User: The target is a response regulator from a Xanthomonadales bacterium, possibly just one domain of it.

Target sequence: MTVPLLRSQAAILVVDDDPDILDLVEILVSEAGLQPHCHADGDSALAALDRGDCEPALALLDILMPVMDGHELADALRQRRPQLPILFVSGFSPRRVSISDEGGPTALLHKPFRPQQLLEQIRLLLEQV

Starting antibody Fv, numbered sequentially along each chain: VH: QVQLVQSGAEVKKPGASVKVSCKASGYTFKFYDMHWVRQAPGQGLEWIGEFLIVFSVTNYNEKFKSKATMTVDTSTNTAYMELSSLRSEDTAVYYCASLVIVGKDYLNYYWGQGTLVTVSS VL: DIQMTQSPSSLSASVGDRVTITCSASSSVSNLYWYQQKPGKAPKLLIYDASHLQSGVPSRFSGSGSGTDYTFTISSLQPEDIATYYCQQLDNTSSTFGQGTKVEIK

Folding the sequences together gives this model.
Amino acid sequence: MTVPLLRSQAAILVVDDDPDILDLVEILVSEAGLQPHCHADGDSALAALDRGDCEPALALLDILMPVMDGHELADALRQRRPQLPILFVSGFSPRRVSISDEGGPTALLHKPFRPQQLLEQIRLLLEQV
Amino acid sequence: QVQLVQSGAEVKKPGASVKVSCKASGYTFKFYDMHWVRQAPGQGLEWIGEFLIVFSVTNYNEKFKSKATMTVDTSTNTAYMELSSLRSEDTAVYYCASLVIVGKDYLNYYWGQGTLVTVSS
Amino acid sequence: DIQMTQSPSSLSASVGDRVTITCSASSSVSNLYWYQQKPGKAPKLLIYDASHLQSGVPSRFSGSGSGTDYTFTISSLQPEDIATYYCQQLDNTSSTFGQGTKVEIK
Repeated sequence: MTVPLLRSQAAILVVDDDPDILDLVEILVSEAGLQPHCHADGDSALAALDRGDCEPALALLDILMPVMDGHELADALRQRRPQLPILFVSGFSPRRVSISDEGGPTALLHKPFRPQQLLEQIRLLLEQV
Repeated sequence: QVQLVQSGAEVKKPGASVKVSCKASGYTFKFYDMHWVRQAPGQGLEWIGEFLIVFSVTNYNEKFKSKATMTVDTSTNTAYMELSSLRSEDTAVYYCASLVIVGKDYLNYYWGQGTLVTVSS
Repeated sequence: DIQMTQSPSSLSASVGDRVTITCSASSSVSNLYWYQQKPGKAPKLLIYDASHLQSGVPSRFSGSGSGTDYTFTISSLQPEDIATYYCQQLDNTSSTFGQGTKVEIK
């Protein structure tokens, strides 16, 4: 790869139904020099992708969301972009969360998370390209 | 500029309570965790606990669970720590601290100036 | 609770000497920080994530290690480095400081 960082900010698709988490992630992603594209639900995220409003380098998805959960959204995204890296974010749960590694890189981050944990996971996933 | 400004020194008798404040400015208060740390005279640093503000989650050092109560007021960007049932061994400087990502400094730990709490009969 | 054992508790060295401080954890840690504290002042972050030098910190300071064993080094001690140094671990629900290492000039 001869020119991996041509001034363009890598786009990060962010989907979470909690507005405070969306605002937090938007600021953290922006401060890391990346371009956040934030949506409160899966349907709006898919619509934006289908219109060409976003070409994400990574999707950051809350798992527990009403109507379309993060797993369903991940499947829909990977039908469109089979190798899209996905970082799942999960609320506190004593149960293991099943992660499909079919397709591109996949990771899980539990809430509550520290800002540096989020940025490190994003970095690790983006480096697998 | 990121600043954490703490309330002034307090002198208390054993059995009393004290509430230390920590006012934040220069960053988005609710998006970063607030820590409380104490240092008794001539002693090392002890972590009291943290408030993960956006998540409304607190984690306490077991030693301090019955001693300290941490709260926040996001409308004034102020963190509070109340110490109850004060004893002479609670005499210490109490610090607030936050790990913040701001501007070109990717990661930095900002500390308040410290609040001396003296417990004497 | 993860215990952090810092060694030595104090040391005395000459200007220009290499100084090494170690920090051992009772179980594996993922976030390790090194602080400098001068008398009457709040601690100052020098190193985060075990080995990453904070902006504005002189290059004579360094850190290394992973898992349970961590090392902090001053490659050439300067008069302004007289301070107490602390390691700190920060896990998902708690944090622990080492007991500190007081560094003095002979």

All structures and binding outcomes here are computed, not measured.

With this Fv as the template, the first trial is heavy Phe55Tyr + heavy Ile101Ser + light Tyr33Arg. What happens?

Model: Predicted binding is greatly reduced. In the template, heavy Phe55 rests against target Ile21, Lys111, Pro112 and Phe113, heavy Ile101 against Pro115, and light Tyr33 grazes Gln116. The variant cannot be placed reliably, and no single substitution can be blamed.

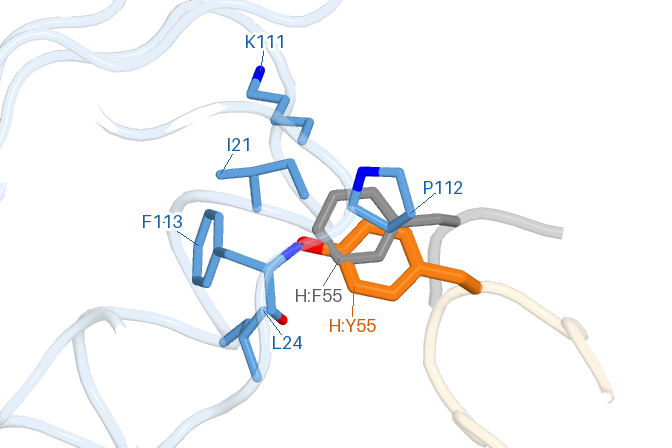
Heavy Phe55Tyr near target Ile21, Leu24 and Lys111 to Phe113, with the old side chain gray, the new one orange and target residues blue. Throughout, dashed lines are the polar contacts of just the one model drawn; the text goes by what most predictions agree on, which may be fewer bonds.

User: What about heavy Asp33Tyr?

Model: It ranks lower. A salt bridge to target Arg114 gives way to simple packing, and light Asn92 loses its backbone hydrogen bond to that arginine. The bulky ring may disturb how Arg114 sits between the chains.

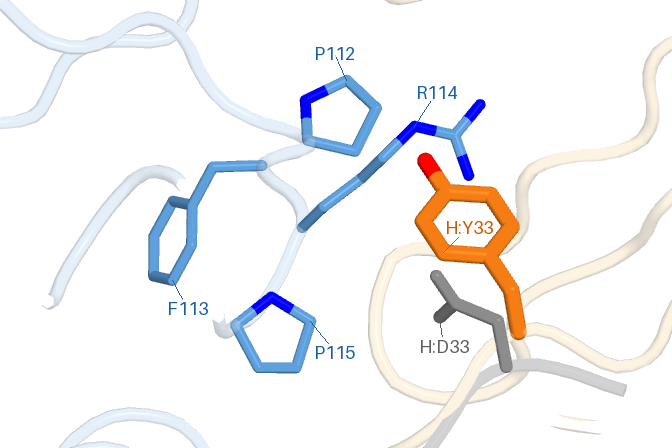
Heavy Asp33Tyr beside target Pro112 to Pro115.

User: And heavy Phe55Tyr alone?

Model: That is predicted to destabilize the complex. Tyrosine keeps most of the packing and hydrogen-bonds to the backbone of target Phe113. However, heavy Val54 and Val57 lose their contacts, the heavy Asp33 salt bridge breaks, and light Asp49 nears the like-charged target Glu120. Accommodating the hydroxyl seems to cost more than it returns.

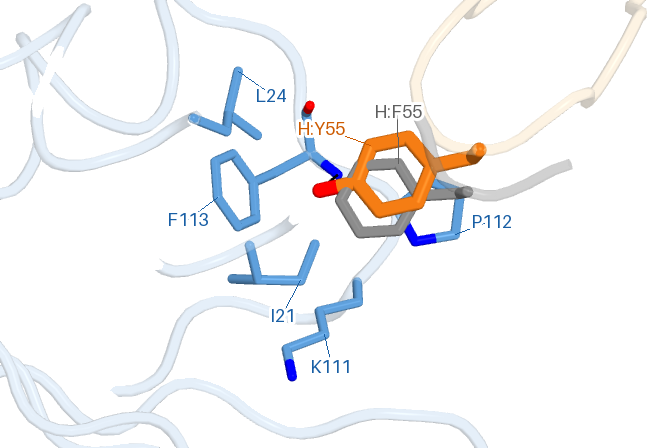
Heavy Phe55Tyr with target Ile21, Leu24 and Lys111 to Phe113.

User: How does heavy Phe31Asn fare?

Model: It comes out behind in the prediction. This CDR-H1 phenylalanine covers target Asp23, Leu24 and Ile27, whereas asparagine reaches only Leu24, and the heavy Asp33 salt bridge is also lost. A small polar side chain probably covers this largely nonpolar helix face poorly.

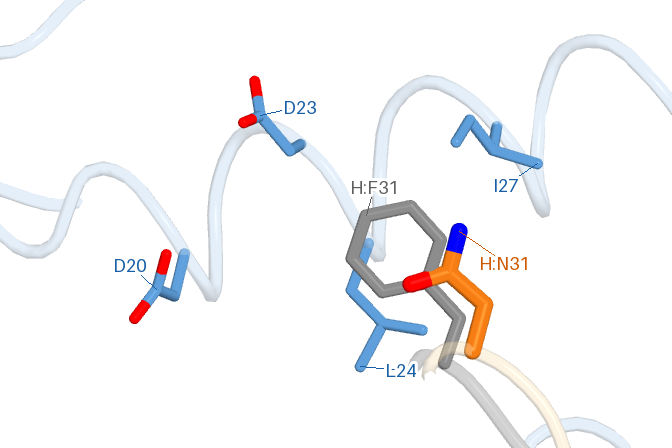
Heavy Phe31Asn near target Asp20, Asp23, Leu24 and Ile27.

User: Next is Tyr32Ser + Leu99Glu + Ile101Leu, all heavy.

Model: The combination is predicted to be deleterious. Serine gives up the tyrosine's packing against target Leu28 and Pro115, and position 101 moves from Pro115 to Leu28. Glu99 only skims target Arg114 to Gln116, forming no salt bridge. Lost aromatic packing is a plausible cause, but it is not isolated.

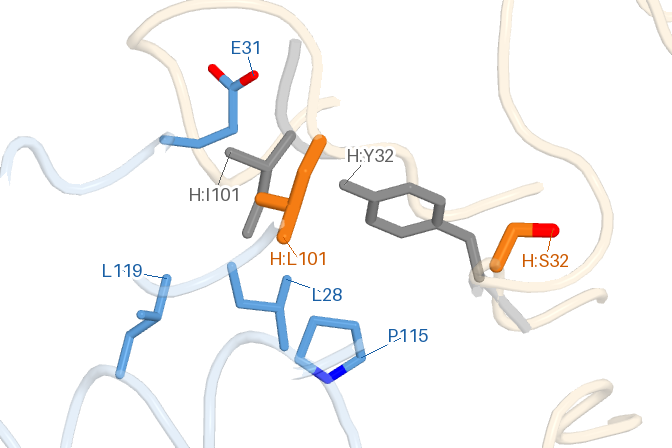
Heavy Ile101Leu and Tyr32Ser near target Leu28, Glu31, Pro115 and Leu119.

User: What of heavy Asp33Ser + heavy Phe55Leu + light Asp91Ser?

Model: This ranks far lower, with no dependable pose. In the template, heavy Asp33 and light Asp91 both engage target Arg114, while heavy Phe55 lies against the loop just before it. Disturbing both sites may be too much, though their shares cannot be separated.

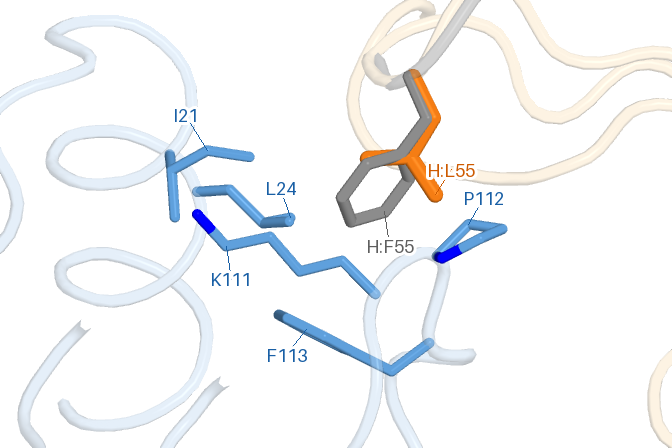
Heavy Phe55Leu, laid onto the template's pose, near target Ile21, Leu24 and Lys111 to Phe113.

User: And light Asp91Gly?

Model: Predicted binding is essentially unchanged. This CDR-L3 residue hydrogen-bonds to target Arg114 through its backbone, and glycine does the same, so the side chain appears dispensable. The template stays as it is.

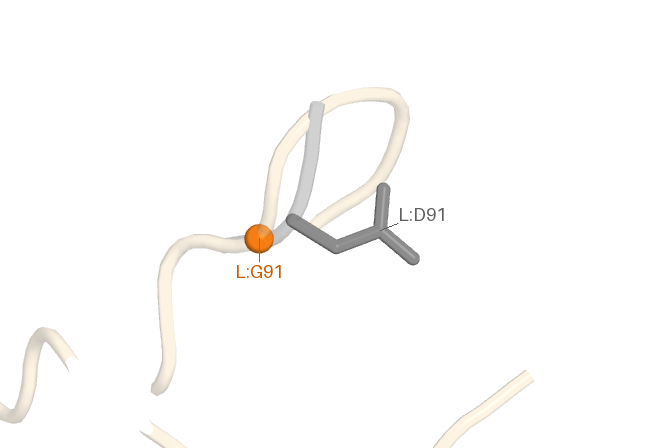
Light Asp91Gly, with no target residue close enough to draw.

User: What does heavy Phe31Met + His35Trp + Val54Trp do?

Model: It is predicted to be neutral. The pose shifts, with heavy Met31 lying against target Leu24, Ile27 and Leu28, and heavy Trp54 against Asp23 and Leu24 instead of Asp20. Heavy position 35 trades a faint touch on Arg114 for one on Gln116. Heavy Tyr32 gains a hydrogen bond to target Glu31, while heavy Lys30 and Asp33 lose their salt bridges. Gains and losses may cancel, and the template is kept.

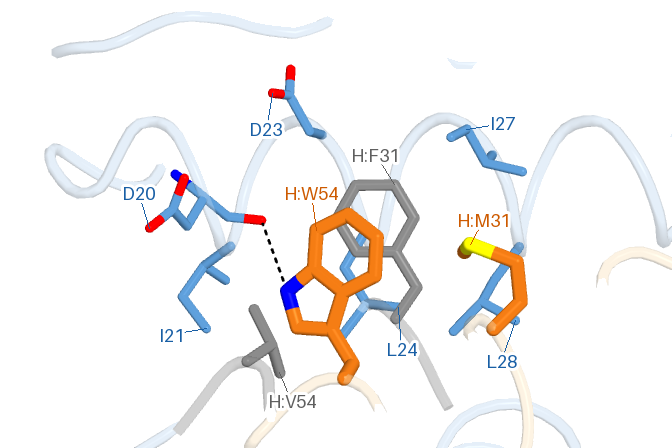
Heavy Phe31Met and Val54Trp near target Asp20, Ile21, Asp23, Leu24, Ile27 and Leu28.

User: How about light His52Ser?

Model: It ranks about level and is not adopted. Neither residue makes lasting contact with the target from this CDR-L2 position, which probably explains the indifference.

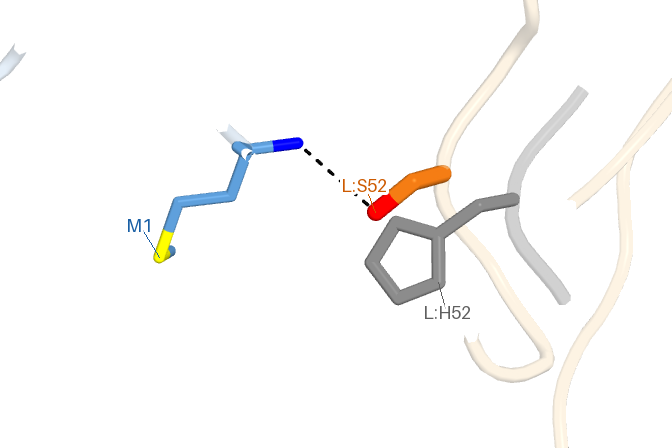
Light His52Ser with target Met1.

User: And heavy Thr28Gln?

Model: It comes out ahead in the prediction and becomes the template. Threonine only brushes target Ile27, while glutamine settles against it. The longer side chain probably extends CDR-H1's coverage of the helix.

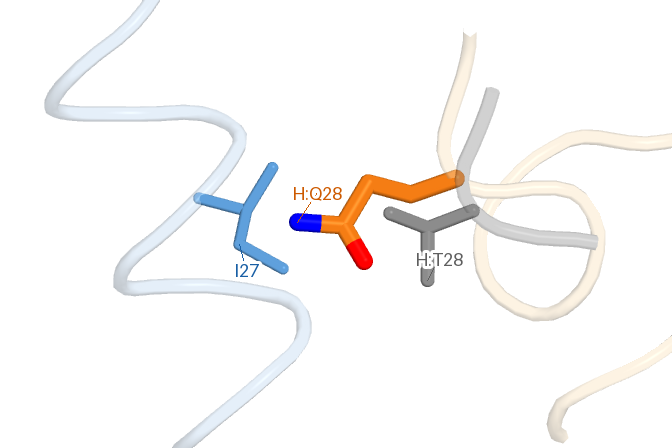
Heavy Thr28Gln beside target Ile27.

User: What follows from light Thr93Ser?

Model: Predicted binding is about the same, so the template stands. Both residues merely graze target Arg114, suggesting that the methyl group matters little. Elsewhere, heavy Val54 picks up target Leu24, and heavy Ile101 exchanges Glu31 for Pro115.

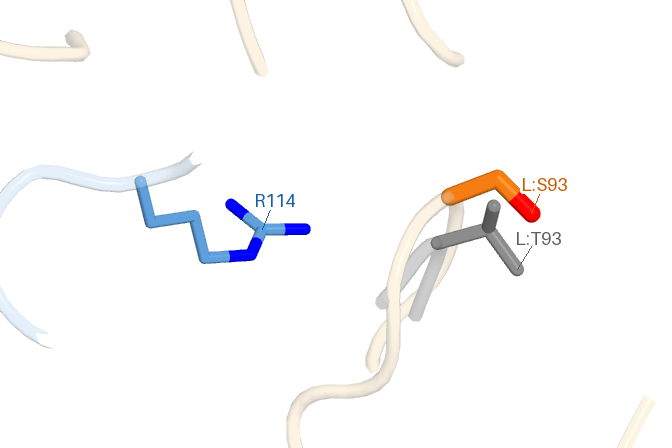
Light Thr93Ser beside target Arg114.

User: Next comes heavy Lys30Ser + heavy Ile101His + light Asn31Phe.

Model: These are predicted to destabilize the complex severely. Heavy Ser30 loses the salt bridge to target Asp20. Heavy His101 keeps contact with target Glu31 but swaps Leu119 for Ala32, and heavy Phe55 slips off Leu24. Light Phe31 gains packing against target Gln116 and Gln117, apparently too little to compensate. The lost charge pair may contribute, but no substitution here is tested alone.

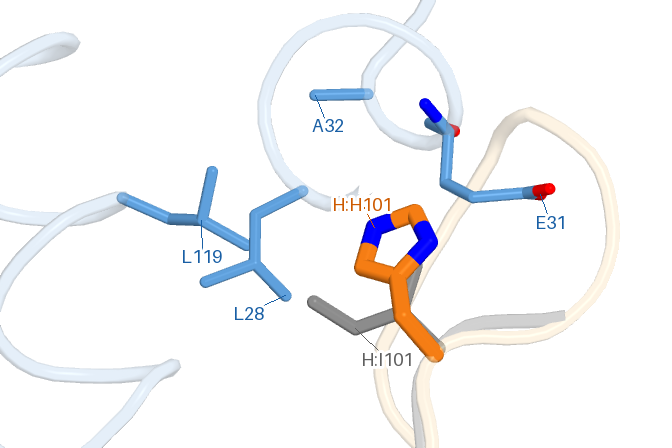
Heavy Ile101His near target Leu28, Glu31, Ala32 and Leu119.

User: What about heavy Asn108Leu?

Model: Predicted binding is improved, and this is the new template. Neither side chain holds a contact with the target, although heavy Val54 gains one with Leu24. The contacts do not really explain the result; an indirect effect on CDR-H3 shape is possible.

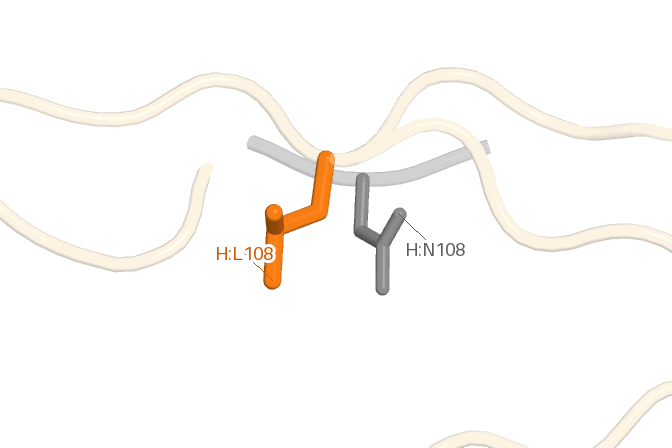
Heavy Asn108Leu, with no target residue within drawing range.

User: And heavy Thr58Ile + Lys104Pro + Leu107Gly?

Model: The set ranks higher and is carried forward. None of the new residues steadily touches the target, so heavy position 104 gives up target Gly33 and position 107 gives up Gln116. The pose shifts: heavy Lys30 gains a salt bridge to target Asp23, heavy Asp33 regains one to Arg114, and heavy Ile101 moves from Glu31 to Leu24. Light Asn92 loses its hydrogen bond to target Gln117. Proline and glycine may reshape CDR-H3, but the credit belongs to the group.

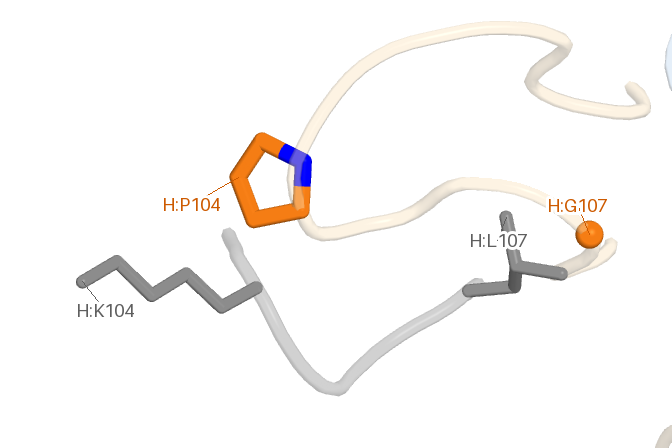
Heavy Lys104Pro and Leu107Gly, with the old binder laid onto the new pose and no target residue close enough to draw.

User: How does heavy Asp33Asn do?

Model: It is predicted to be neutral and is left out. The salt bridge to target Arg114 fades to a glancing contact. Since similarly sized asparagine is tolerated and tyrosine is not, size may matter more than charge here.

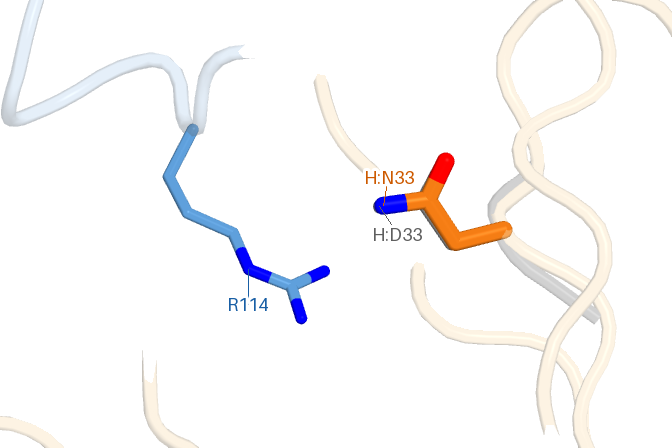
Heavy Asp33Asn beside target Arg114.

User: And heavy Phe55Val?

Model: It falls far behind in the prediction. Phenylalanine spans target Ile21, Leu24 and Lys111 to Phe113, whereas the valine variant yields no trustworthy pose. Valine is nonpolar too, but probably too short to bridge the helix and loop.

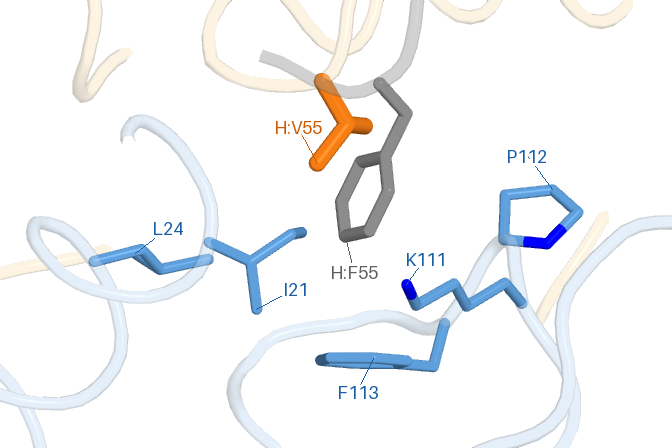
Heavy Phe55Val near target Ile21, Leu24 and Lys111 to Phe113.

User: What about heavy Lys30Arg?

Model: Predicted binding is effectively unchanged, and lysine stays. Arginine keeps the salt bridges to target Asp20 and Asp23, so either long, positive side chain seems to suit this acidic spot.

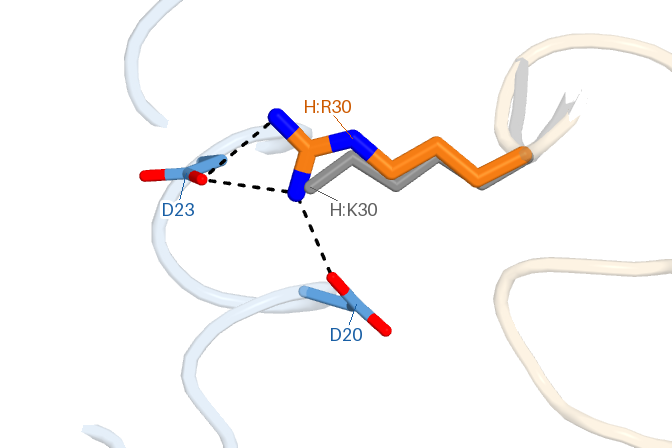
Heavy Lys30Arg with target Asp20 and Asp23.

User: Which design is best overall?

Model: The one carrying heavy Thr28Gln + Thr58Ile + Lys104Pro + Leu107Gly + Asn108Leu, with the light chain unaltered. It ranks far higher than the start, and its interface is predicted with confidence.

Final sequence: VH: QVQLVQSGAEVKKPGASVKVSCKASGYQFKFYDMHWVRQAPGQGLEWIGEFLIVFSVINYNEKFKSKATMTVDTSTNTAYMELSSLRSEDTAVYYCASLVIVGPDYGLYYWGQGTLVTVSS VL: DIQMTQSPSSLSASVGDRVTITCSASSSVSNLYWYQQKPGKAPKLLIYDASHLQSGVPSRFSGSGSGTDYTFTISSLQPEDIATYYCQQLDNTSSTFGQGTKVEIK

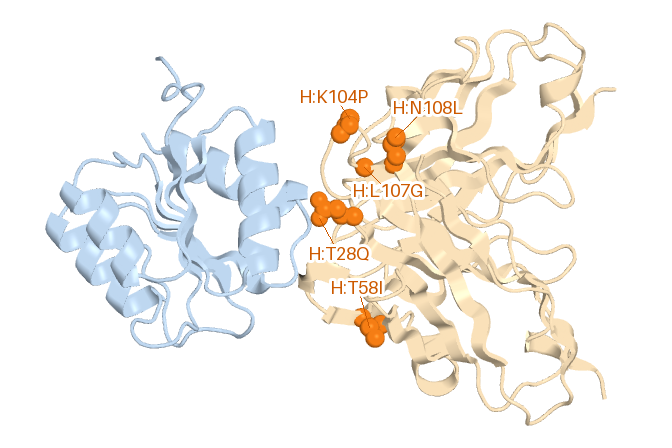
The final complex, with the target pale blue, the binder pale orange and side chains differing from the start as orange spheres.

User: What does this target want from a binder?

Model: The predictions favor phenylalanine at heavy 55, between target Ile21 and Leu24 and the Lys111 to Phe113 loop, with heavy Leu52 and Val57 against Pro112. Along the target helix, they favor a large nonpolar residue at heavy 31 and lysine or arginine at heavy 30, facing Asp20 and Asp23. Glutamine at heavy 28 helps, although its Ile27 contact is not prominent in the final model.

Target Arg114 is held by heavy Asp33 and Glu50, light Leu90, and the backbone of light 91 and 92. Heavy 33 appears to need compactness more than charge. In CDR-H3, Ile101 and Val102 cover target Leu24, Ile27 and Leu28, the Gly103 backbone bonds to Glu31, and Tyr106 meets Pro115. Heavy Leu108 and the Ile58, Pro104 and Gly107 group are favored despite lacking steady contacts.

The predictions argue against shrinking heavy Phe55 or adding a hydroxyl to it, placing a small polar residue at heavy 31, and putting a bulky ring at heavy 33.